# Designing a minibinder for a Moorena response regulator

The target is a CheY-subfamily two-component response regulator from Moorena.

Target sequence: MGINLDHEFIKPGAMNKTILLIENDKVLRSNFSDLLELEGFNVLTSDDGWLGLNLAKVVRPDLIICEINIPSLDGYELLQILRDRLKTAKTPFIFLTSQSKEDGYARAKELGANDYLTKPVDSRELLAAINQQLRILPLTSNRA

Starting binder sequence: MTLTPEEREARKERRKRRAARQAAQAAPLFGERAAEVVELMARYLMAPPEEREGLKRRALDVSPGNVKVQAYLAQLDEVVAE

Co-folded model of the target and the binder:
Amino acid sequence: MGINLDHEFIKPGAMNKTILLIENDKVLRSNFSDLLELEGFNVLTSDDGWLGLNLAKVVRPDLIICEINIPSLDGYELLQILRDRLKTAKTPFIFLTSQSKEDGYARAKELGANDYLTKPVDSRELLAAINQQLRILPLTSNRA
Amino acid sequence: MTLTPEEREARKERRKRRAARQAAQAAPLFGERAAEVVELMARYLMAPPEEREGLKRRALDVSPGNVKVQAYLAQLDEVVAE
Repeated sequence: MGINLDHEFIKPGAMNKTILLIENDKVLRSNFSDLLELEGFNVLTSDDGWLGLNLAKVVRPDLIICEINIPSLDGYELLQILRDRLKTAKTPFIFLTSQSKEDGYARAKELGANDYLTKPVDSRELLAAINQQLRILPLTSNRA
Repeated sequence: MTLTPEEREARKERRKRRAARQAAQAAPLFGERAAEVVELMARYLMAPPEEREGLKRRALDVSPGNVKVQAYLAQLDEVVAE
């Protein structure tokens, strides 16, 4: 079959996607932002939950990555507020945190988090989780 | 992981460009004179250290009492310190 759907095969999945990263550690925030930008994402950052909430409301990112233990609003409070608002209720939300799954996963799932990653995380693991939530498929994924 | 001097400079420039884009996207937080605030934030990112406090003061003067501008400027301080 000779029809290539140019639009479907040419479009990189990360283009036009905005990720909001809420992380209070300066080094981690900078390094994760660099990684995501090199992968083609538009990246916004916040070092606390209050600024993160306001950015989420005005920018409406395609995905939020959030540490649980952050100043002002913690990640659970932030997620709860976002899920209670119609415009942000469906925004993909990944926790990326030092808090263990035994301590936080049940609460995160109850609040509606889409994924829960514990630090340390390697770049492949982080990117796979992001691509899953954004439904970005590799070009070779059409093999049976 | 060790970056070369060229890679470190490229990373700094990338981070400044990202911060300027983010400021423009965050403009709805900055009030009625948001365009002016965004321009001052962009100038802040490119300014030598001795000019930064004056530019920050002007951004605050343009947006009196706006705690979101204050919080965002504190985040930009981290970018220029890198």

Every structure and binding effect described here comes from computational prediction rather than measurement.

## Variant 1: A81E

Problem: My budget covers only variants predicted to improve binding. Does A81E, in the binder's helix 4, qualify?

Solution: It qualifies; predicted binding goes up. Binder A81 only grazes target K26, and the glutamate makes no lasting contact with the target. A negative charge near that lysine may help at a distance, but the contacts do not explain the gain. A81E is kept, and this variant becomes the reference, the best design so far, on which the next replacement is made and judged.

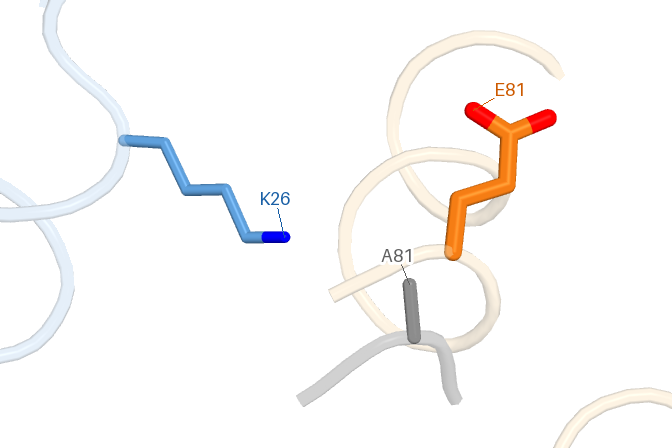
A81E beside target K26, with the old side chain in gray, the new one in orange and the target in blue. In every panel, a dashed line is a polar contact in that particular model; the text goes by what most predictions agree on, which may be fewer bonds.

## Variant 2: L29V

Problem: Going by predicted binding, would I regret ordering L29V?

Solution: Probably; predicted binding gets far worse. In the reference, L29 of binder helix 1 rests against N54, L55 and V58 on a target helix. With valine, the binder cannot be placed reliably on the target. Valine is still hydrophobic, but it is shorter and less suited to a helix, so it may fail to fill this patch. L29 stays.

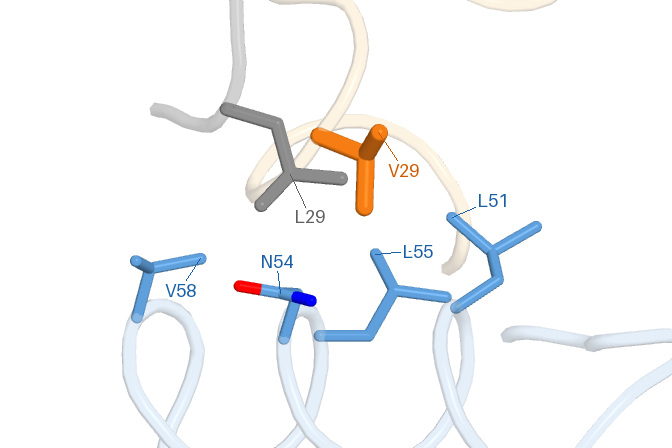
L29V overlaid on the reference pose, with target L51, N54, L55 and V58.

## Variant 3: L29F

Problem: Does the L29F variant represent an improvement in modelled binding?

Solution: No, it is a large predicted regression. Leucine's fit against target N54, L55 and V58 gives way to an uncertain binding arrangement. Since both a smaller and a larger hydrophobic side chain do poorly, this patch appears to select for shape as well as nonpolar character. The reference is unchanged.

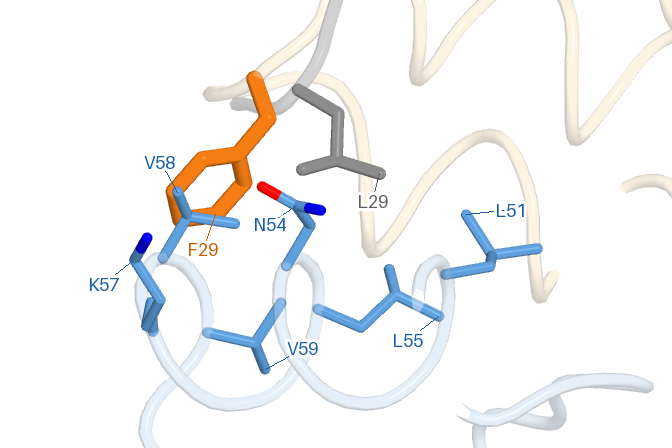
L29F overlaid on the reference pose, with target L51, N54, L55, K57, V58 and V59.

## Variant 4: A71Y

Problem: What would you expect A71Y to do to binding strength, if anything?

Solution: It is expected to weaken binding greatly. A71, in binder helix 4, lies against target W50, and the tyrosine variant has no dependable docked structure. A methyl group lets two surfaces approach closely, so a plausible reading is that the ring lacks room. Alanine is retained.

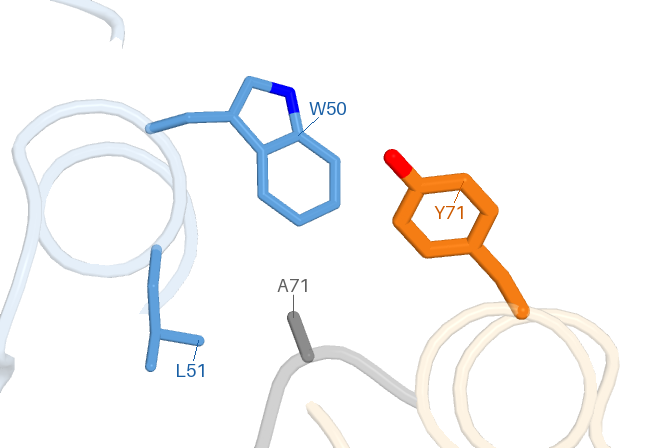
A71Y superimposed on the reference pose, beside target W50 and L51.

## Variant 5: P28Y

Problem: If I can pay only for predicted gains in binding, does P28Y make the cut?

Solution: It does not; computed binding drops sharply. P28 of binder helix 1 sits against target V58, a residue that binder L29 also touches. With tyrosine, the binder's position becomes uncertain. Proline is compact and constrains the backbone, and either property could matter here. P28 remains.

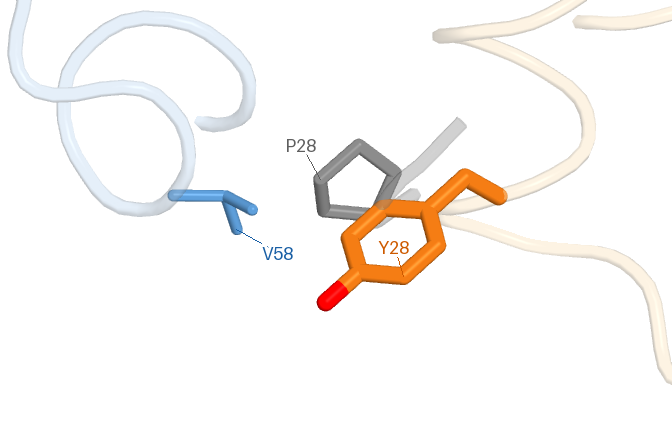
P28Y beside target V58.

## Variant 6: E78K

Problem: Is E78K an order I would regret, as far as modelled binding goes?

Solution: Not really; predicted binding is about the same. E78, in binder helix 4, leans on target K26, shares a backbone hydrogen bond with it and forms a salt bridge with target R29, but lies near the like charge of target D47. Lysine gives up the K26 and R29 contacts and pairs with D47, while binder Q75 gains packing against target L51. The exchange brings no evident net benefit, so the reference keeps E78.

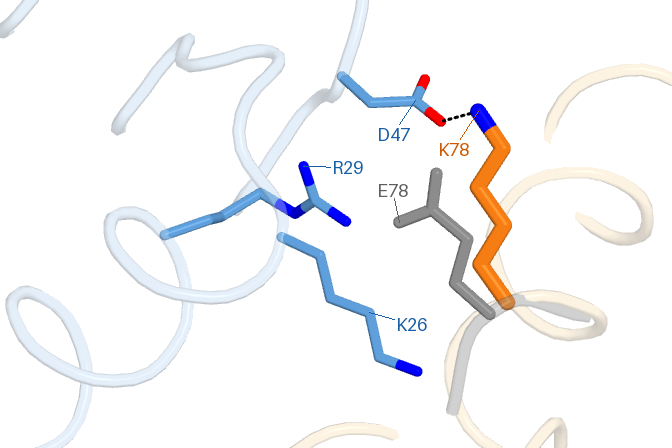
E78K with target K26, R29 and D47.

## Variant 7: P28H

Problem: Is P28H an improvement in predicted binding to the target?

Solution: No, the prediction is a major regression. Where proline meets target V58, histidine leaves the complex without a trustworthy arrangement. Histidine and tyrosine both bring a larger aromatic side chain and remove proline's backbone constraint, so these variants cannot separate the two possible causes. The replacement is dropped.

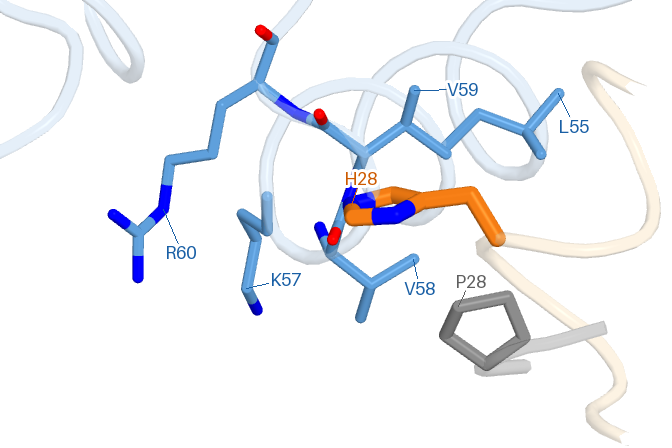
P28H overlaid on the reference pose, with target L55, K57, V58, V59 and R60.

## Variant 8: L29K

Problem: How would you expect L29K to affect the strength of binding?

Solution: It is predicted to weaken binding severely. Leucine's packing on target N54, L55 and V58 again gives way to an unreliable placement. Lysine would bring a charge to a largely nonpolar patch, where shedding water is probably costly. Leucine, which appears to supply both the shape and the chemistry for this site, stays.

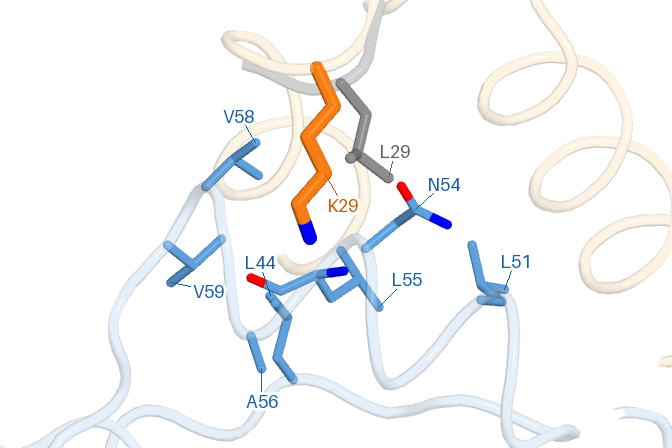
L29K superimposed on the reference pose, with target residues including L51, N54, L55 and V58.

## Variant 9: Q75R

Problem: Only variants with better predicted binding fit my budget. Is Q75R one of them?

Solution: It is not; predicted binding falls a long way. Q75, in binder helix 4, hydrogen-bonds to the backbone of target T45 and D47 and nestles against S46 and D47, where a target strand runs into a loop. The arginine variant yields no convincing complex. Backbone hydrogen bonds demand precise geometry, and arginine, which is longer and lacks the amide oxygen, probably cannot reproduce them. Q75 is retained.

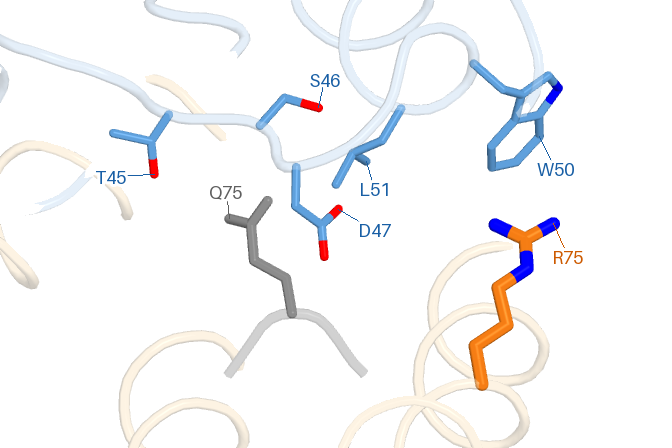
Q75R overlaid on the reference pose, with target T45, S46, D47, W50 and L51.

## Variant 10: Q25M

Problem: Would the binding prediction make me regret ordering Q25M?

Solution: No, it improves predicted binding. At this position in binder helix 1, glutamine and methionine both lie against L44 on a target strand. The partner is the same, but a flexible nonpolar side chain probably suits a leucine surface better than a polar amide does. The reference becomes Q25M/A81E.

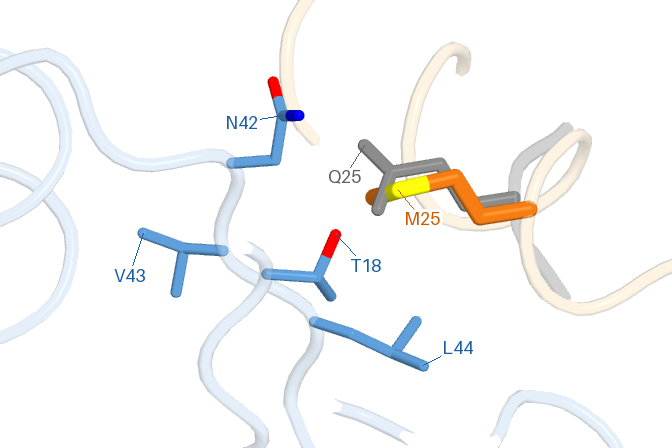
Q25M with target T18, N42, V43 and L44.

## Variant 11: R15M

Problem: Does R15M represent a step up in computed binding?

Solution: No; predicted binding is neither clearly better nor worse. R15 of binder helix 1 forms a salt bridge with D34 on a target helix, whereas methionine only brushes target S30 and D34. Binder R11, one turn away, picks up a salt bridge to D34 and a hydrogen bond to S30, which may compensate. Elsewhere, binder E82 loses its packing on target K26. The reference keeps R15.

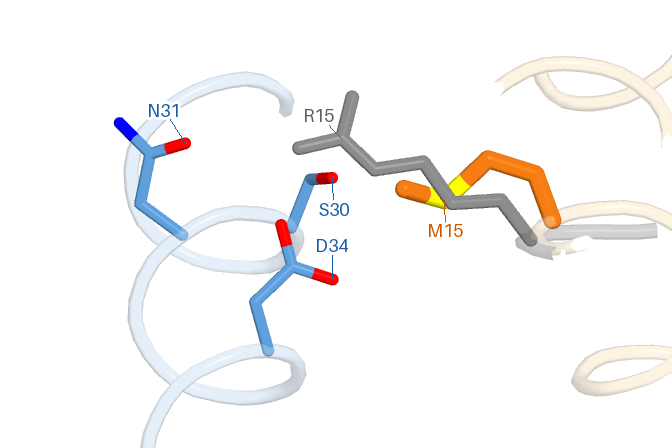
R15M with target S30, N31 and D34.

## Variant 12: A74R

Problem: What effect, if any, should I expect A74R to have on binding?

Solution: It is expected to strengthen binding. A74, in binder helix 4, has no consistent target contact, while arginine reaches D47 and D48 in the target loop and forms salt bridges with them. Binder R18 also gains packing on target D34, and binder K68 loses its hydrogen bond to target N54. Matching an acidic loop with a long, positive side chain is the likeliest source of the gain. The reference becomes Q25M/A74R/A81E.

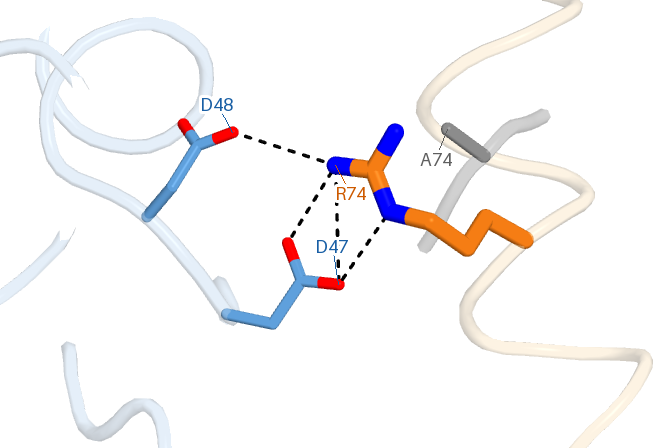
A74R with target D47 and D48.

## Variant 13: Y72F

Problem: I can fund a variant only if its predicted binding improves. Does Y72F qualify?

Solution: It does; modelled binding goes up. Y72, in binder helix 4, rests on target L51. Phenylalanine makes only light contact with target L44 and L51, but neighboring binder A71 now settles against L51. Binder R14 loses a salt bridge with target D34. Removing a hydroxyl may suit these nonpolar surroundings, although the contacts give no clear explanation. The reference becomes Q25M/Y72F/A74R/A81E.

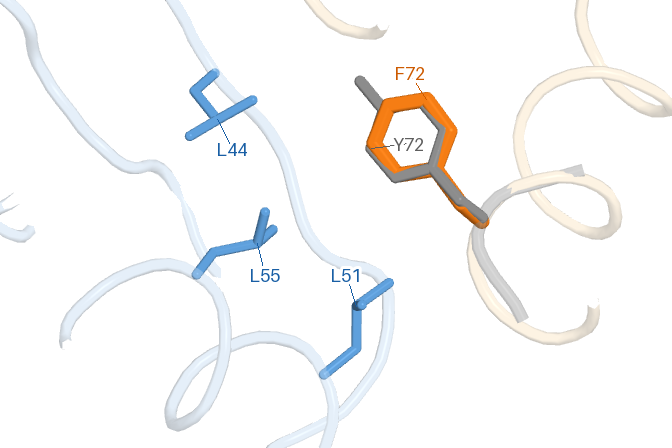
Y72F with target L44, L51 and L55.

## Variant 14: R18E

Problem: Judging by computed binding, is R18E something I would regret ordering?

Solution: Probably; predicted binding gets much worse. R18 of binder helix 1 lies along target S33 and E37 and forms salt bridges with D34 and E37. Glutamate still touches E37, but puts a negative charge beside both acids. Other contacts shift, including a regained salt bridge from binder R14 to target D34. Turning attraction into repulsion most likely accounts for the loss, and R18 stays.

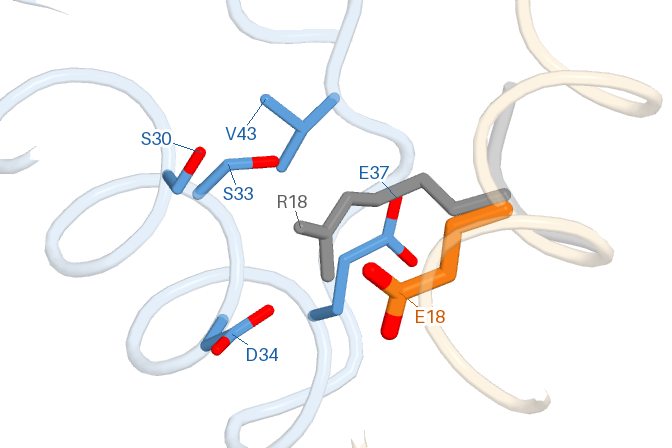
R18E with target S30, S33, D34, E37 and V43.

## Variant 15: Q22A

Problem: Does the Q22A variant improve on the reference's predicted binding?

Solution: No, it is a large computed regression. Q22, in binder helix 1, hydrogen-bonds to target T45 and the backbone of V43 while lying across V43 and L44. Alanine cannot make those bonds and only skims target L44 and L55. The hydrogen bonds from binder R15 to target N31 and from binder Q75 to the target S46 backbone also disappear, suggesting that Q22 helps position both binder helices. It is retained.

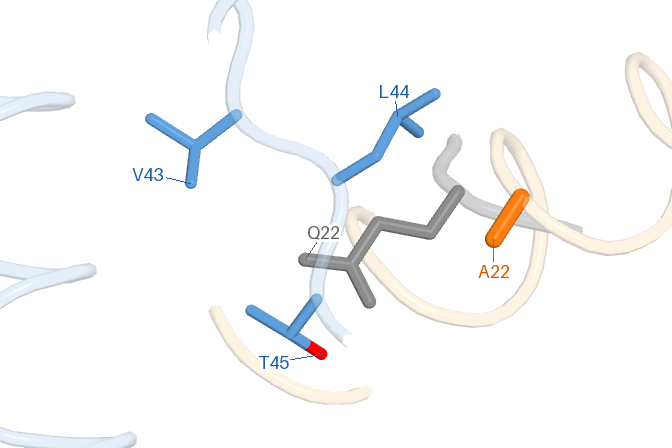
Q22A with target V43, L44 and T45.

## Variant 16: M25H

Problem: What do you expect M25H to do to binding strength?

Solution: It is predicted to weaken binding. Methionine covers target L44, whereas histidine lies against target T18 instead. Methionine outperforms both glutamine and histidine here, which supports the inference that this position benefits from flexible, nonpolar packing on L44. The reference keeps M25.

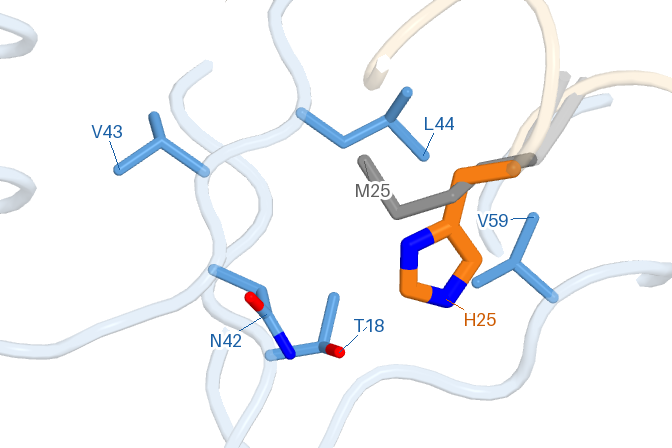
M25H with target T18, N42, V43, L44 and V59.

## Variant 17: E78R

Problem: With my budget reserved for predicted binding gains, does E78R earn a place?

Solution: It does not; predicted binding goes down. Like lysine, arginine trades the contacts with target K26 and R29 for a salt bridge with D47. Here, binder R15 also loses its bonds to target N31 and D34, and binder Q22 its packing on target V43. In return, binder R14 pairs with target D34, and binder A71 and F72 gain packing on target W50 and L51, respectively. These wider shifts may explain why arginine costs more than lysine. Alternatively, D47 may have less to offer now that binder R74 engages it. E78 stays.

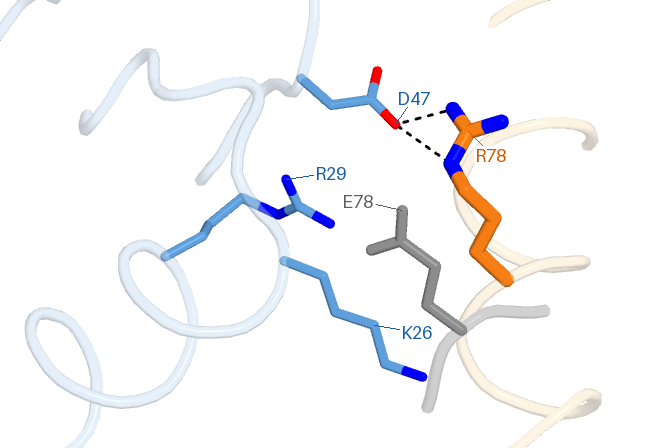
E78R with target K26, R29 and D47.

## The resulting design

The best design overall is Q25M/Y72F/A74R/A81E. Its predicted binding is far better than that of the start, and its interface is modelled with confidence.

Final binder sequence: MTLTPEEREARKERRKRRAARQAAMAAPLFGERAAEVVELMARYLMAPPEEREGLKRRALDVSPGNVKVQAFLRQLDEVVEE

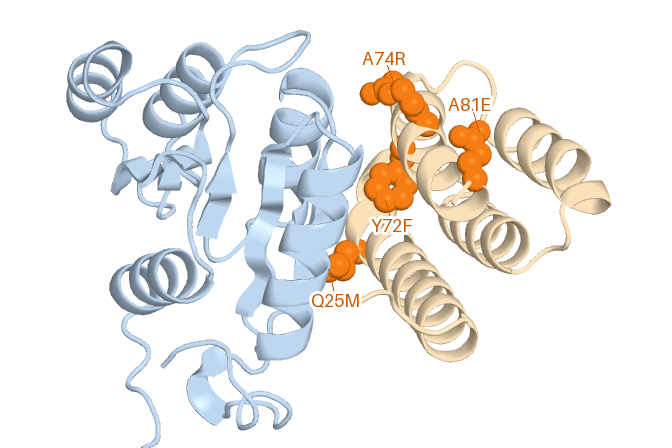
The whole final complex, with the target in pale blue, the binder in pale orange and the side chains that differ from the start as orange spheres.

## What this target wants from a binder

The predictions favor an interface carried by binder helices 1 and 4, with long, positive side chains facing the target's acidic patches. Binder R15, R18 and R21 serve the patch formed by target D34 and E37, and binder R74 pairs with target D47 and D48. Position 15 tolerates methionine, perhaps because a neighbor can step in. Near target K26 and R29, neither positive replacement improves on binder E78.

Along the target strand and loop from V43 to D47, the predictions favor glutamine at binder positions 22 and 75, where amides bond to the target backbone. The nonpolar surfaces call for a close fit: binder M25 on target L44, binder P28 on target V58, binder L29 on target N54, L55 and V58, and the small binder A71 beside target W50 and L51. Binder F72 and E81 are also favored, for less evident reasons.

The changes to avoid, by these predictions, are a negative charge at binder position 18, alanine at 22, histidine at 25, aromatic rings at 28, tyrosine at 71, arginine at 75 or 78, and a change of size or charge at 29.